Client: The target is flagellar protein FliS from Cohaesibacter: MNPVLNQAIGAYRTATKTVAPTKAVALLLDEVLNSLILTSYYLRGKEFEKAFNRVVHASKILSGLRQNVNLDVDQEMGQQFIDMYSQNIFALHNAYGRPDSLERFSEIAKGLVDFRNSWAEIAGLPLRNIDMVLEEILSQKDVETSPAADRMVG

The starting minibinder is: LARLIARVAIIILSALARNPDFREYRGDLEEKVQRLKEAKGDQKKIIETMQEGLEIAEKVNAGPNMRALIGLLKFLRKTLAANYAEDQANN

Predicted complex (target, then binder):
């Protein structure tokens, strides 16, 4: 096979394999986003063990993605991906247990939705709506809060 | 090769243009996207347009998610540039 053609084919396959197949990356990031939504749901319900398990699940997925980055393809690019996954993992661990944890989870999700959608677009998958993801993290239970407690006075 | 790299470059530059950190440069980035769409496999035009997009992106202190996409864009431009230089050397 022509060496130039081999290099070109290799670059394409490497770009898709460096981050895993693009579809697999998008689907794994979907699972991270869903885990953050579940974390928020469990925290609102005061199910702290279940919430923690969802954060750990999200962290493990990001760690797996980081472990699969192939630096041999391009060290500078690979290091950027490793740094990105590492900073998101750190943000997840730093957010858990804080008074503003839901706000912090929503910021992590906001950045990951954009990143996920780039891979999804390359793979031909549907884009996710960032506003809907943020709404599920921040506010779904607040709709059911009863205002009657405030008016009944007490 | 060049058409595939251009397609991925279009996706990346479009994602940067939509990101709020890049709001000041959105029009410039969208112009580069349009030039890539019009390049029709022209390797030199694609390489030059990707380089211009990267120079714009370097003006922004982007978060880690966008920096990873910029890293991929740099790699793809570098790959296409190497392929183009090889073709010229083999004349």
């Amino acid at each position: 096979m022509n060496p130039v053609l081999n290099q070109a084919i290799g670059a394409y396959r490497t770009a898709t394999k460096t981050v895993a197949p693009t579809k697999a990356v998008a689907l794994l990031l979907d699972e991270v986003l869903n885990s953050l939504i579940l974390t928020s749901y469990y925290l609102r319900g005061k199910e702290f063990e279940k919430a923690f398990n969802r954060v750990v699940h999200a962290s493990k997925i990001l760690s797996g993605l980081r472990q699969n980055v192939n630096l041999d393809v391009d060290q500078e690019m690979g290091q950027q991906f490793i740094d990105m996954y590492s900073q998101n993992i750190f943000a997840l661990h730093n957010a858990y247990g804080r008074p503003d944890s839901l706000e912090r989870f929503s910021e992590i999700a906001k950045g990951l939705v954009d990143f996920r959608n780039s891979w999804a677009e390359i793979a031909g998958l549907p884009l996710r709506n960032i506003d809907m993801v943020l709404e599920e993290i921040l506010s779904q239970k607040d709709v059911e809060t009863s205002p009657a407690a405030d008016r009944m006075v007490g | 090769l060049a058409r595939l790299i251009a397609r991925v470059a279009i996706i990346i530059l479009s994602a940067l243009a939509r990101n709020p950190d890049f709001r000041e440069y959105r029009g410039d980035l969208e112009e580069k996207v349009q030039r890539l769409k019009e390049a029709k496999g022209d390797q030199k035009k694609i390489i030059e347009t990707m380089q211009e997009g990267l120079e714009i992106a370097e003006k922004v202190n982007a978060g880690p998610n966008m920096r990873a996409l910029i890293g991929l864009l740099k790699f793809l431009r570098k790959t296409l540039a190497a392929n183009y230089a090889e073709d010229q050397a083999n004349n």

Consultant: The structures and outcomes here are all computed predictions, with no binding measurements behind them.

Client: What does L72→D do in the binder's fourth helix?

Consultant: It scores below the starting design. L72 rests against target M77, F81 and W119, and with aspartate the binder cannot be placed reliably. Burying a charge among those hydrophobic side chains is probably costly.

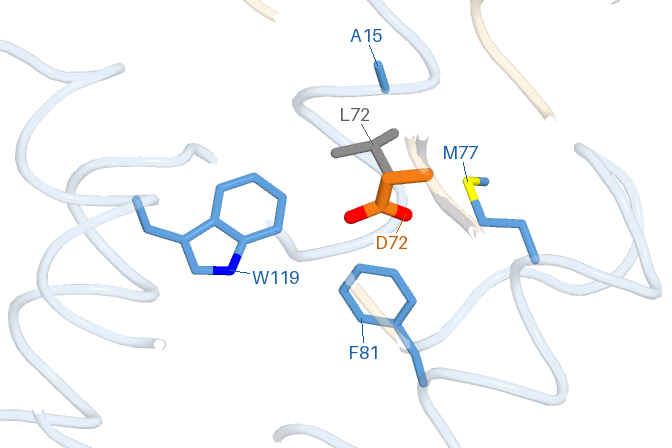
L72→D on the parent's pose near target M77, F81 and W119, with the old side chain gray, the new one orange and target residues blue. Dashes in these pictures mark polar contacts in a single prediction; the description keeps to bonds found in a majority of the models.

Client: And R7→P, A68→L and F75→V together?

Consultant: Predicted binding is weaker, with no clear pose. In the parent, R7 hydrogen-bonds to the target's I122 backbone, A68 meets target F81 and M84, and F75 covers target V73, D74 and M77. Proline may distort helix 1, and leucine may crowd the interface.

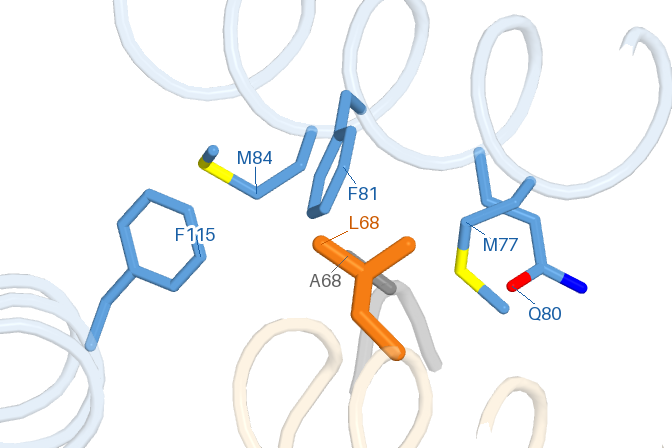
A68→L beside target F81, M84 and F115.

Client: What about F75→V alone?

Consultant: This candidate scores below the parent, and its placement is uncertain. Valine is probably too short to replace the ring against target V73, D74 and M77.

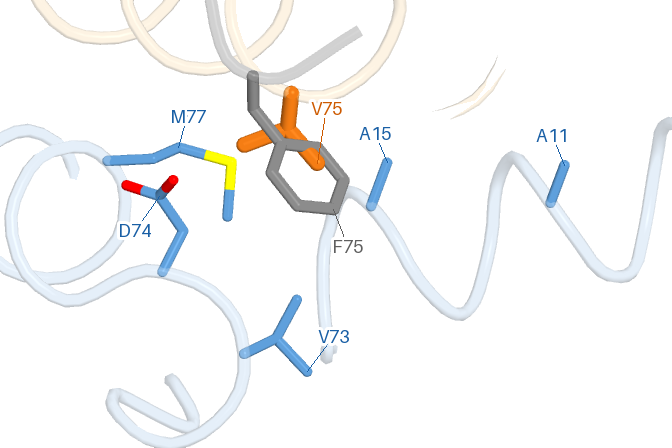
F75→V beside target V73, D74 and M77.

Client: How does N65→S fare with F75→N?

Consultant: The pair is expected to bind more weakly, without a dependable pose. N65 hydrogen-bonds to target N88 and the G111 backbone. Serine may not reach them, while asparagine at 75 gives up a hydrophobic ring; either could be responsible.

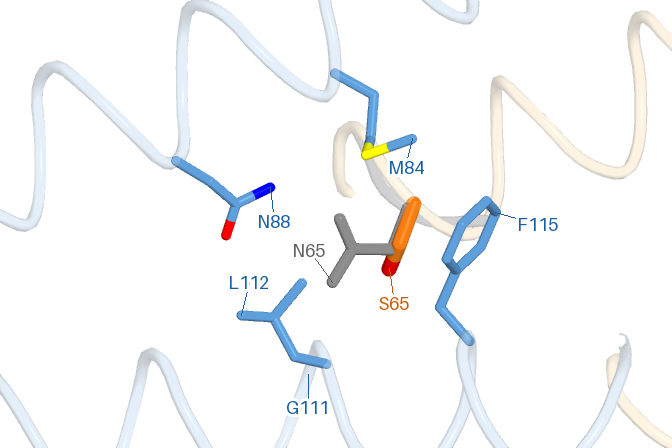
N65→S on the parent's pose near target N88 and G111.

Client: And R18→E, L69→A and E86→R?

Consultant: They score below the parent, leaving the binding mode unresolved. L69 lies against target F115 and S118, whereas R18 only grazes target E121 and E86 has no lasting contact. Lost leucine packing is plausible, but not isolated.

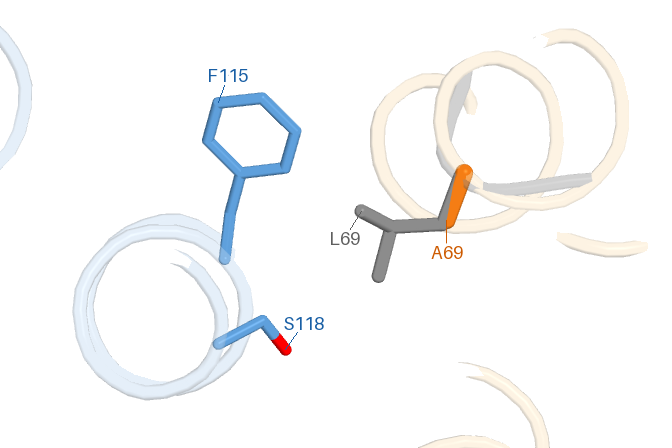
L69→A on the parent's pose near target F115 and S118.

Client: What happens with L4→E in helix 1?

Consultant: It is predicted to bind much more tightly and becomes the parent. L4 has no consistent partner, and glutamate merely brushes target Y12, so the contacts don't explain the gain.

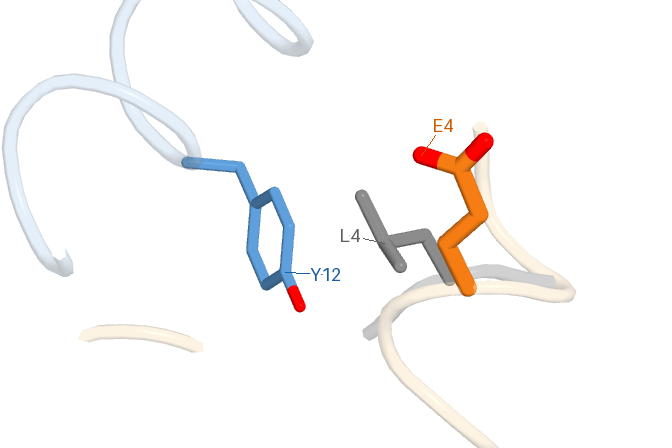
L4→E beside target Y12.

Client: What about D28→E, I46→V and G71→A?

Consultant: This candidate scores above the parent, and all three mutations carry forward. Positions 28 and 46, in helices 2 and 3, stay off the interface. G71 makes a backbone hydrogen bond to target Q80, while alanine nestles against target M77 and Q80. Its methyl may add packing and steady helix 4, though the credit cannot be divided.

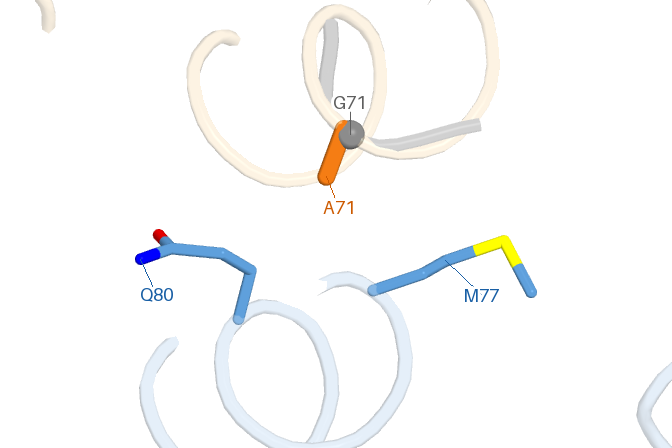
G71→A beside target M77 and Q80.

Client: And A15→L, L69→Q and A71→L?

Consultant: Modelled binding is far weaker, and no trustworthy pose emerges. A15 only skims target S118, but L69 and A71 both sit against the target. Glutamine may be too polar beside target F115, or leucine too bulky beside target M77 and Q80.

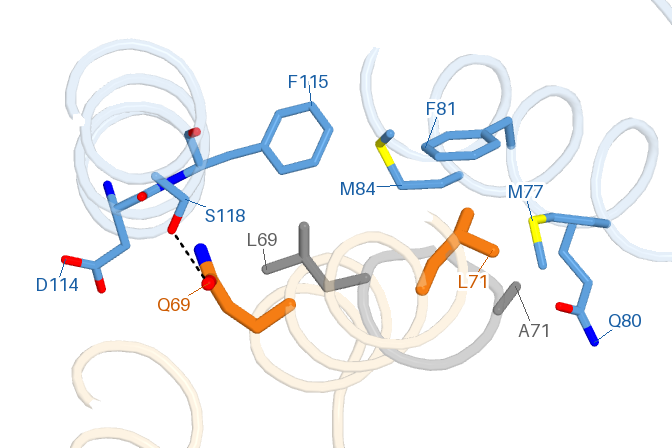
L69→Q and A71→L near target M77, Q80, F115 and S118.

Client: How about Q43→E in helix 3?

Consultant: It scores level with the parent, which stays. Neither residue engages the target, so the added charge probably matters little.

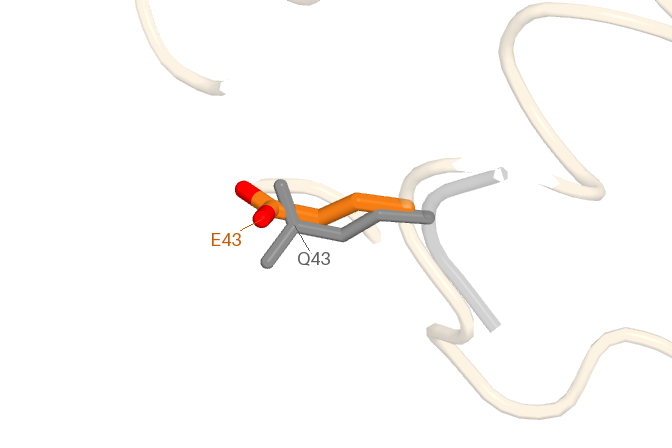
Q43→E, with no target residue close enough to draw.

Client: What do E4→L and E24→R do?

Consultant: They score above the parent, and both are kept. E4 has no stable contact in that parent, while the restored leucine meets target L5 and E121. Loop position 24 stays off the interface. The pose shifts: R7 trades its hydrogen bond to target I122 for a salt bridge with target E121, and V8 gains target S118, while I11 and N65 lose target I122 and M84, respectively. Since the reverse mutation at 4 helps in the starting design, leucine cannot simply take the credit.

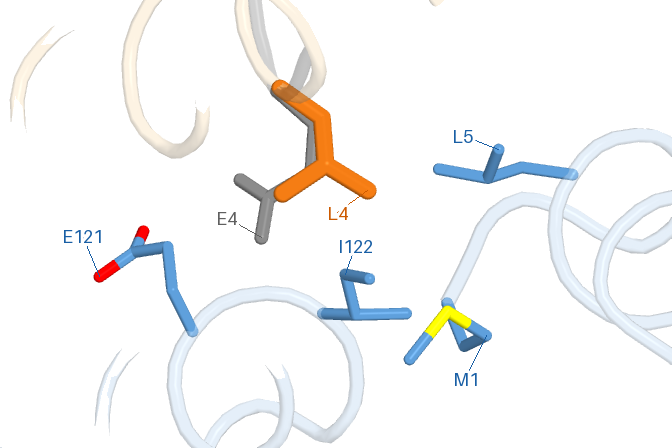
E4→L near target L5 and E121, with the old binder laid onto the new pose.

Client: And L4→S?

Consultant: Predicted binding is essentially unchanged, so leucine stays. Serine only grazes target N2, L5 and E121, suggesting that leucine's packing there contributes little.

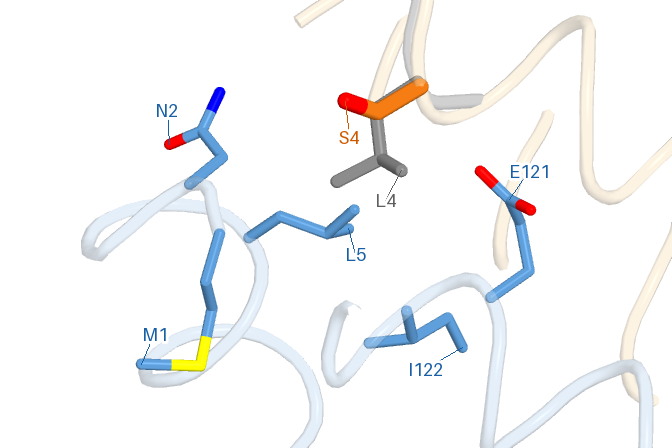
L4→S beside target N2, L5 and E121.

Client: What about A71→R with F75→M?

Consultant: That pair scores far below the parent and cannot be positioned with confidence. Arginine may not fit alanine's place against target M77 and Q80, and flexible methionine may poorly replace the ring lying on target A8, V73, D74 and M77.

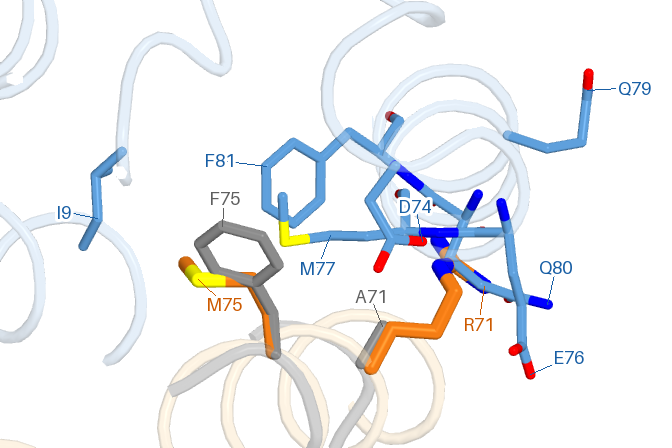
A71→R and F75→M on the parent's pose near target D74, M77 and Q80.

Client: How does L76→F fare in helix 4?

Consultant: It is expected to bind much more weakly. Leucine just brushes target L5, while phenylalanine settles against target Y12. The binder moves, regaining contacts through I11 and N65, but L4 and R7 lose target E121, salt bridge included. The larger ring may force a less favorable arrangement.

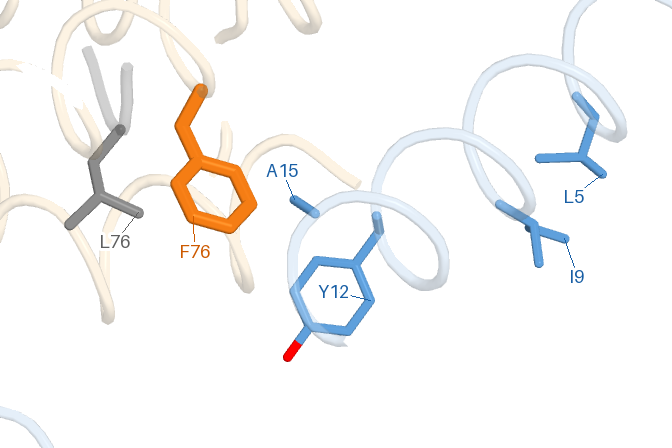
L76→F beside target L5 and Y12.

Client: And L1→N with A68→S?

Consultant: The candidate scores about the same, and the parent stands. The binder's tip loses its contact with target L5, while serine keeps alanine's contacts with target F81, M84 and F115. Small size may matter more at 68 than strict hydrophobicity.

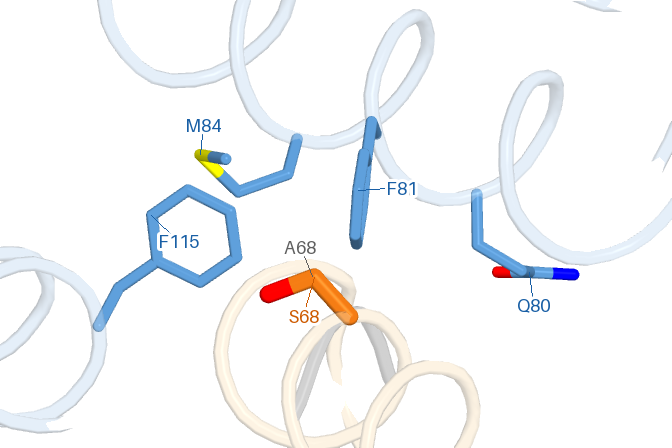
A68→S beside target F81, M84 and F115.

Client: What does P64→R do?

Consultant: It scores far below the parent. Proline, early in helix 4, touches target M84 and Q87. Arginine keeps both and adds a hydrogen bond to target N88, but the pose changes and R7 exchanges its salt bridge with target E121 for backbone hydrogen bonds. That rearrangement may outweigh the local gain.

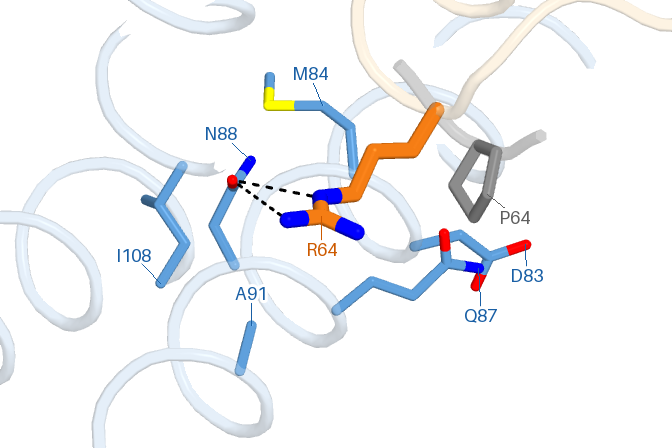
P64→R beside target M84, Q87 and N88.

Client: How about R7→N, I12→K and L72→K?

Consultant: Much weaker binding is predicted, with no settled pose. Asparagine cannot form R7's salt bridge, and lysine at 72 would bring charge against target F81 and W119, echoing the aspartate candidate. I12 has only a glancing contact with target S118. The effects cannot be separated.

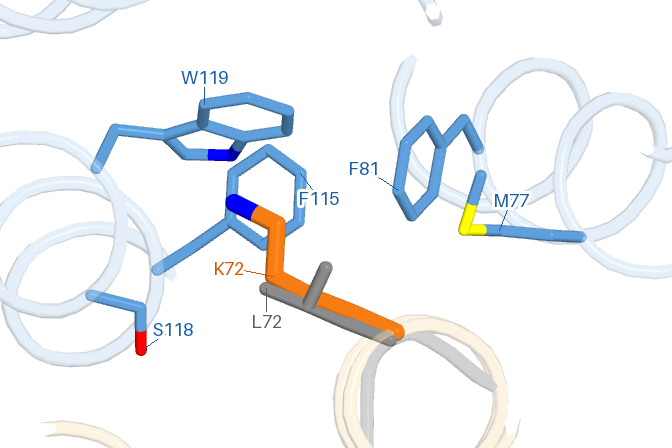
L72→K on the parent's pose near target F81 and W119.

Client: And N65→Y, A68→T and L72→N?

Consultant: Together they score far below the parent, and the placement is unreliable. Tyrosine may crowd target G111 and lose the hydrogen bond to target N88, branched threonine suits helices less than alanine, and asparagine is a polar substitute beside target F81 and W119.

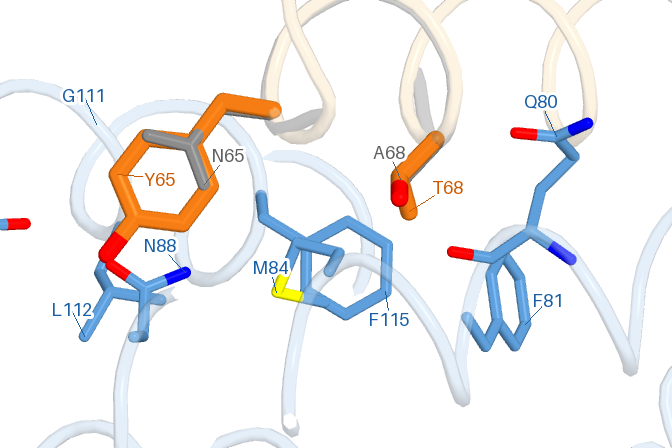
N65→Y and A68→T on the parent's pose near target F81, N88 and G111.

Client: What about E28→D, A71→G and R77→Y?

Consultant: Computed binding is much weaker. Binder positions 28 and 77 make no steady contact before or after. Glycine loses alanine's packing against target Q80 and scarcely reaches target M77, and the shifted pose lacks R7's salt bridge. This fits a useful methyl at 71 without proving it.

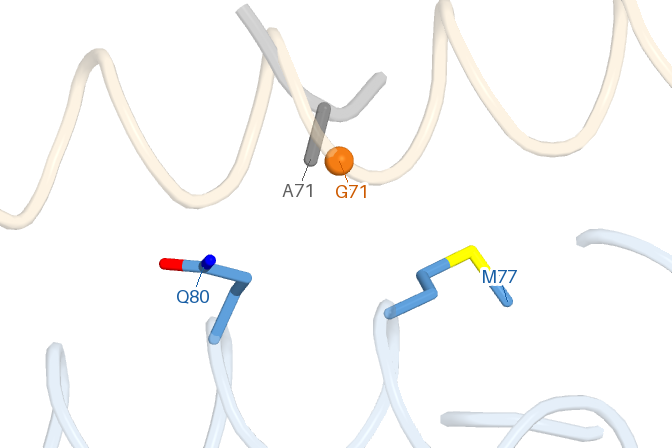
A71→G beside target M77 and Q80.

Client: Which design comes out best?

Consultant: The one carrying E24→R, D28→E, I46→V and G71→A, which scores far above the start and has a confidently predicted interface: LARLIARVAIIILSALARNPDFRRYRGELEEKVQRLKEAKGDQKKVIETMQEGLEIAEKVNAGPNMRALIALLKFLRKTLAANYAEDQANN

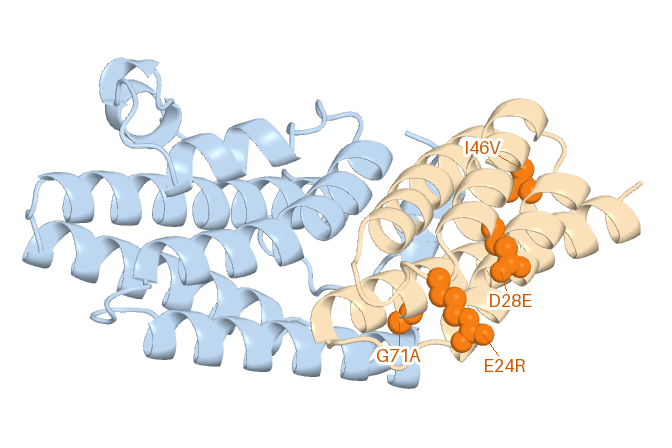
The whole final complex, with the target pale blue, the binder pale orange and side chains that differ from the start as orange spheres.

Client: So what does this target want from a binder?

Consultant: The predictions favor a hydrophobic face on helix 4: leucine at 72 against target F81 and W119, phenylalanine at 75 against target V73 and M77, and probably leucine at 69 against target F115. Between them, small residues seem best, alanine or serine at 68 and alanine at 71, though that evidence comes from combined mutations.

Around this core, the favored design pairs binder N65 with target N88 and binder R67 with target Q80 through hydrogen bonds. Binder R7, R18, K74 and K78 form salt bridges with target E121, D114, E76 and D74, respectively, while binder V8 and I11 add packing from helix 1. Binder positions 1, 4 and 43 appear tolerant.

The predictions argue against charge at 72, a small side chain at 75, and arginine at 64 or phenylalanine at 76, whose new contacts come with a shifted pose and the loss of the salt bridge to target E121.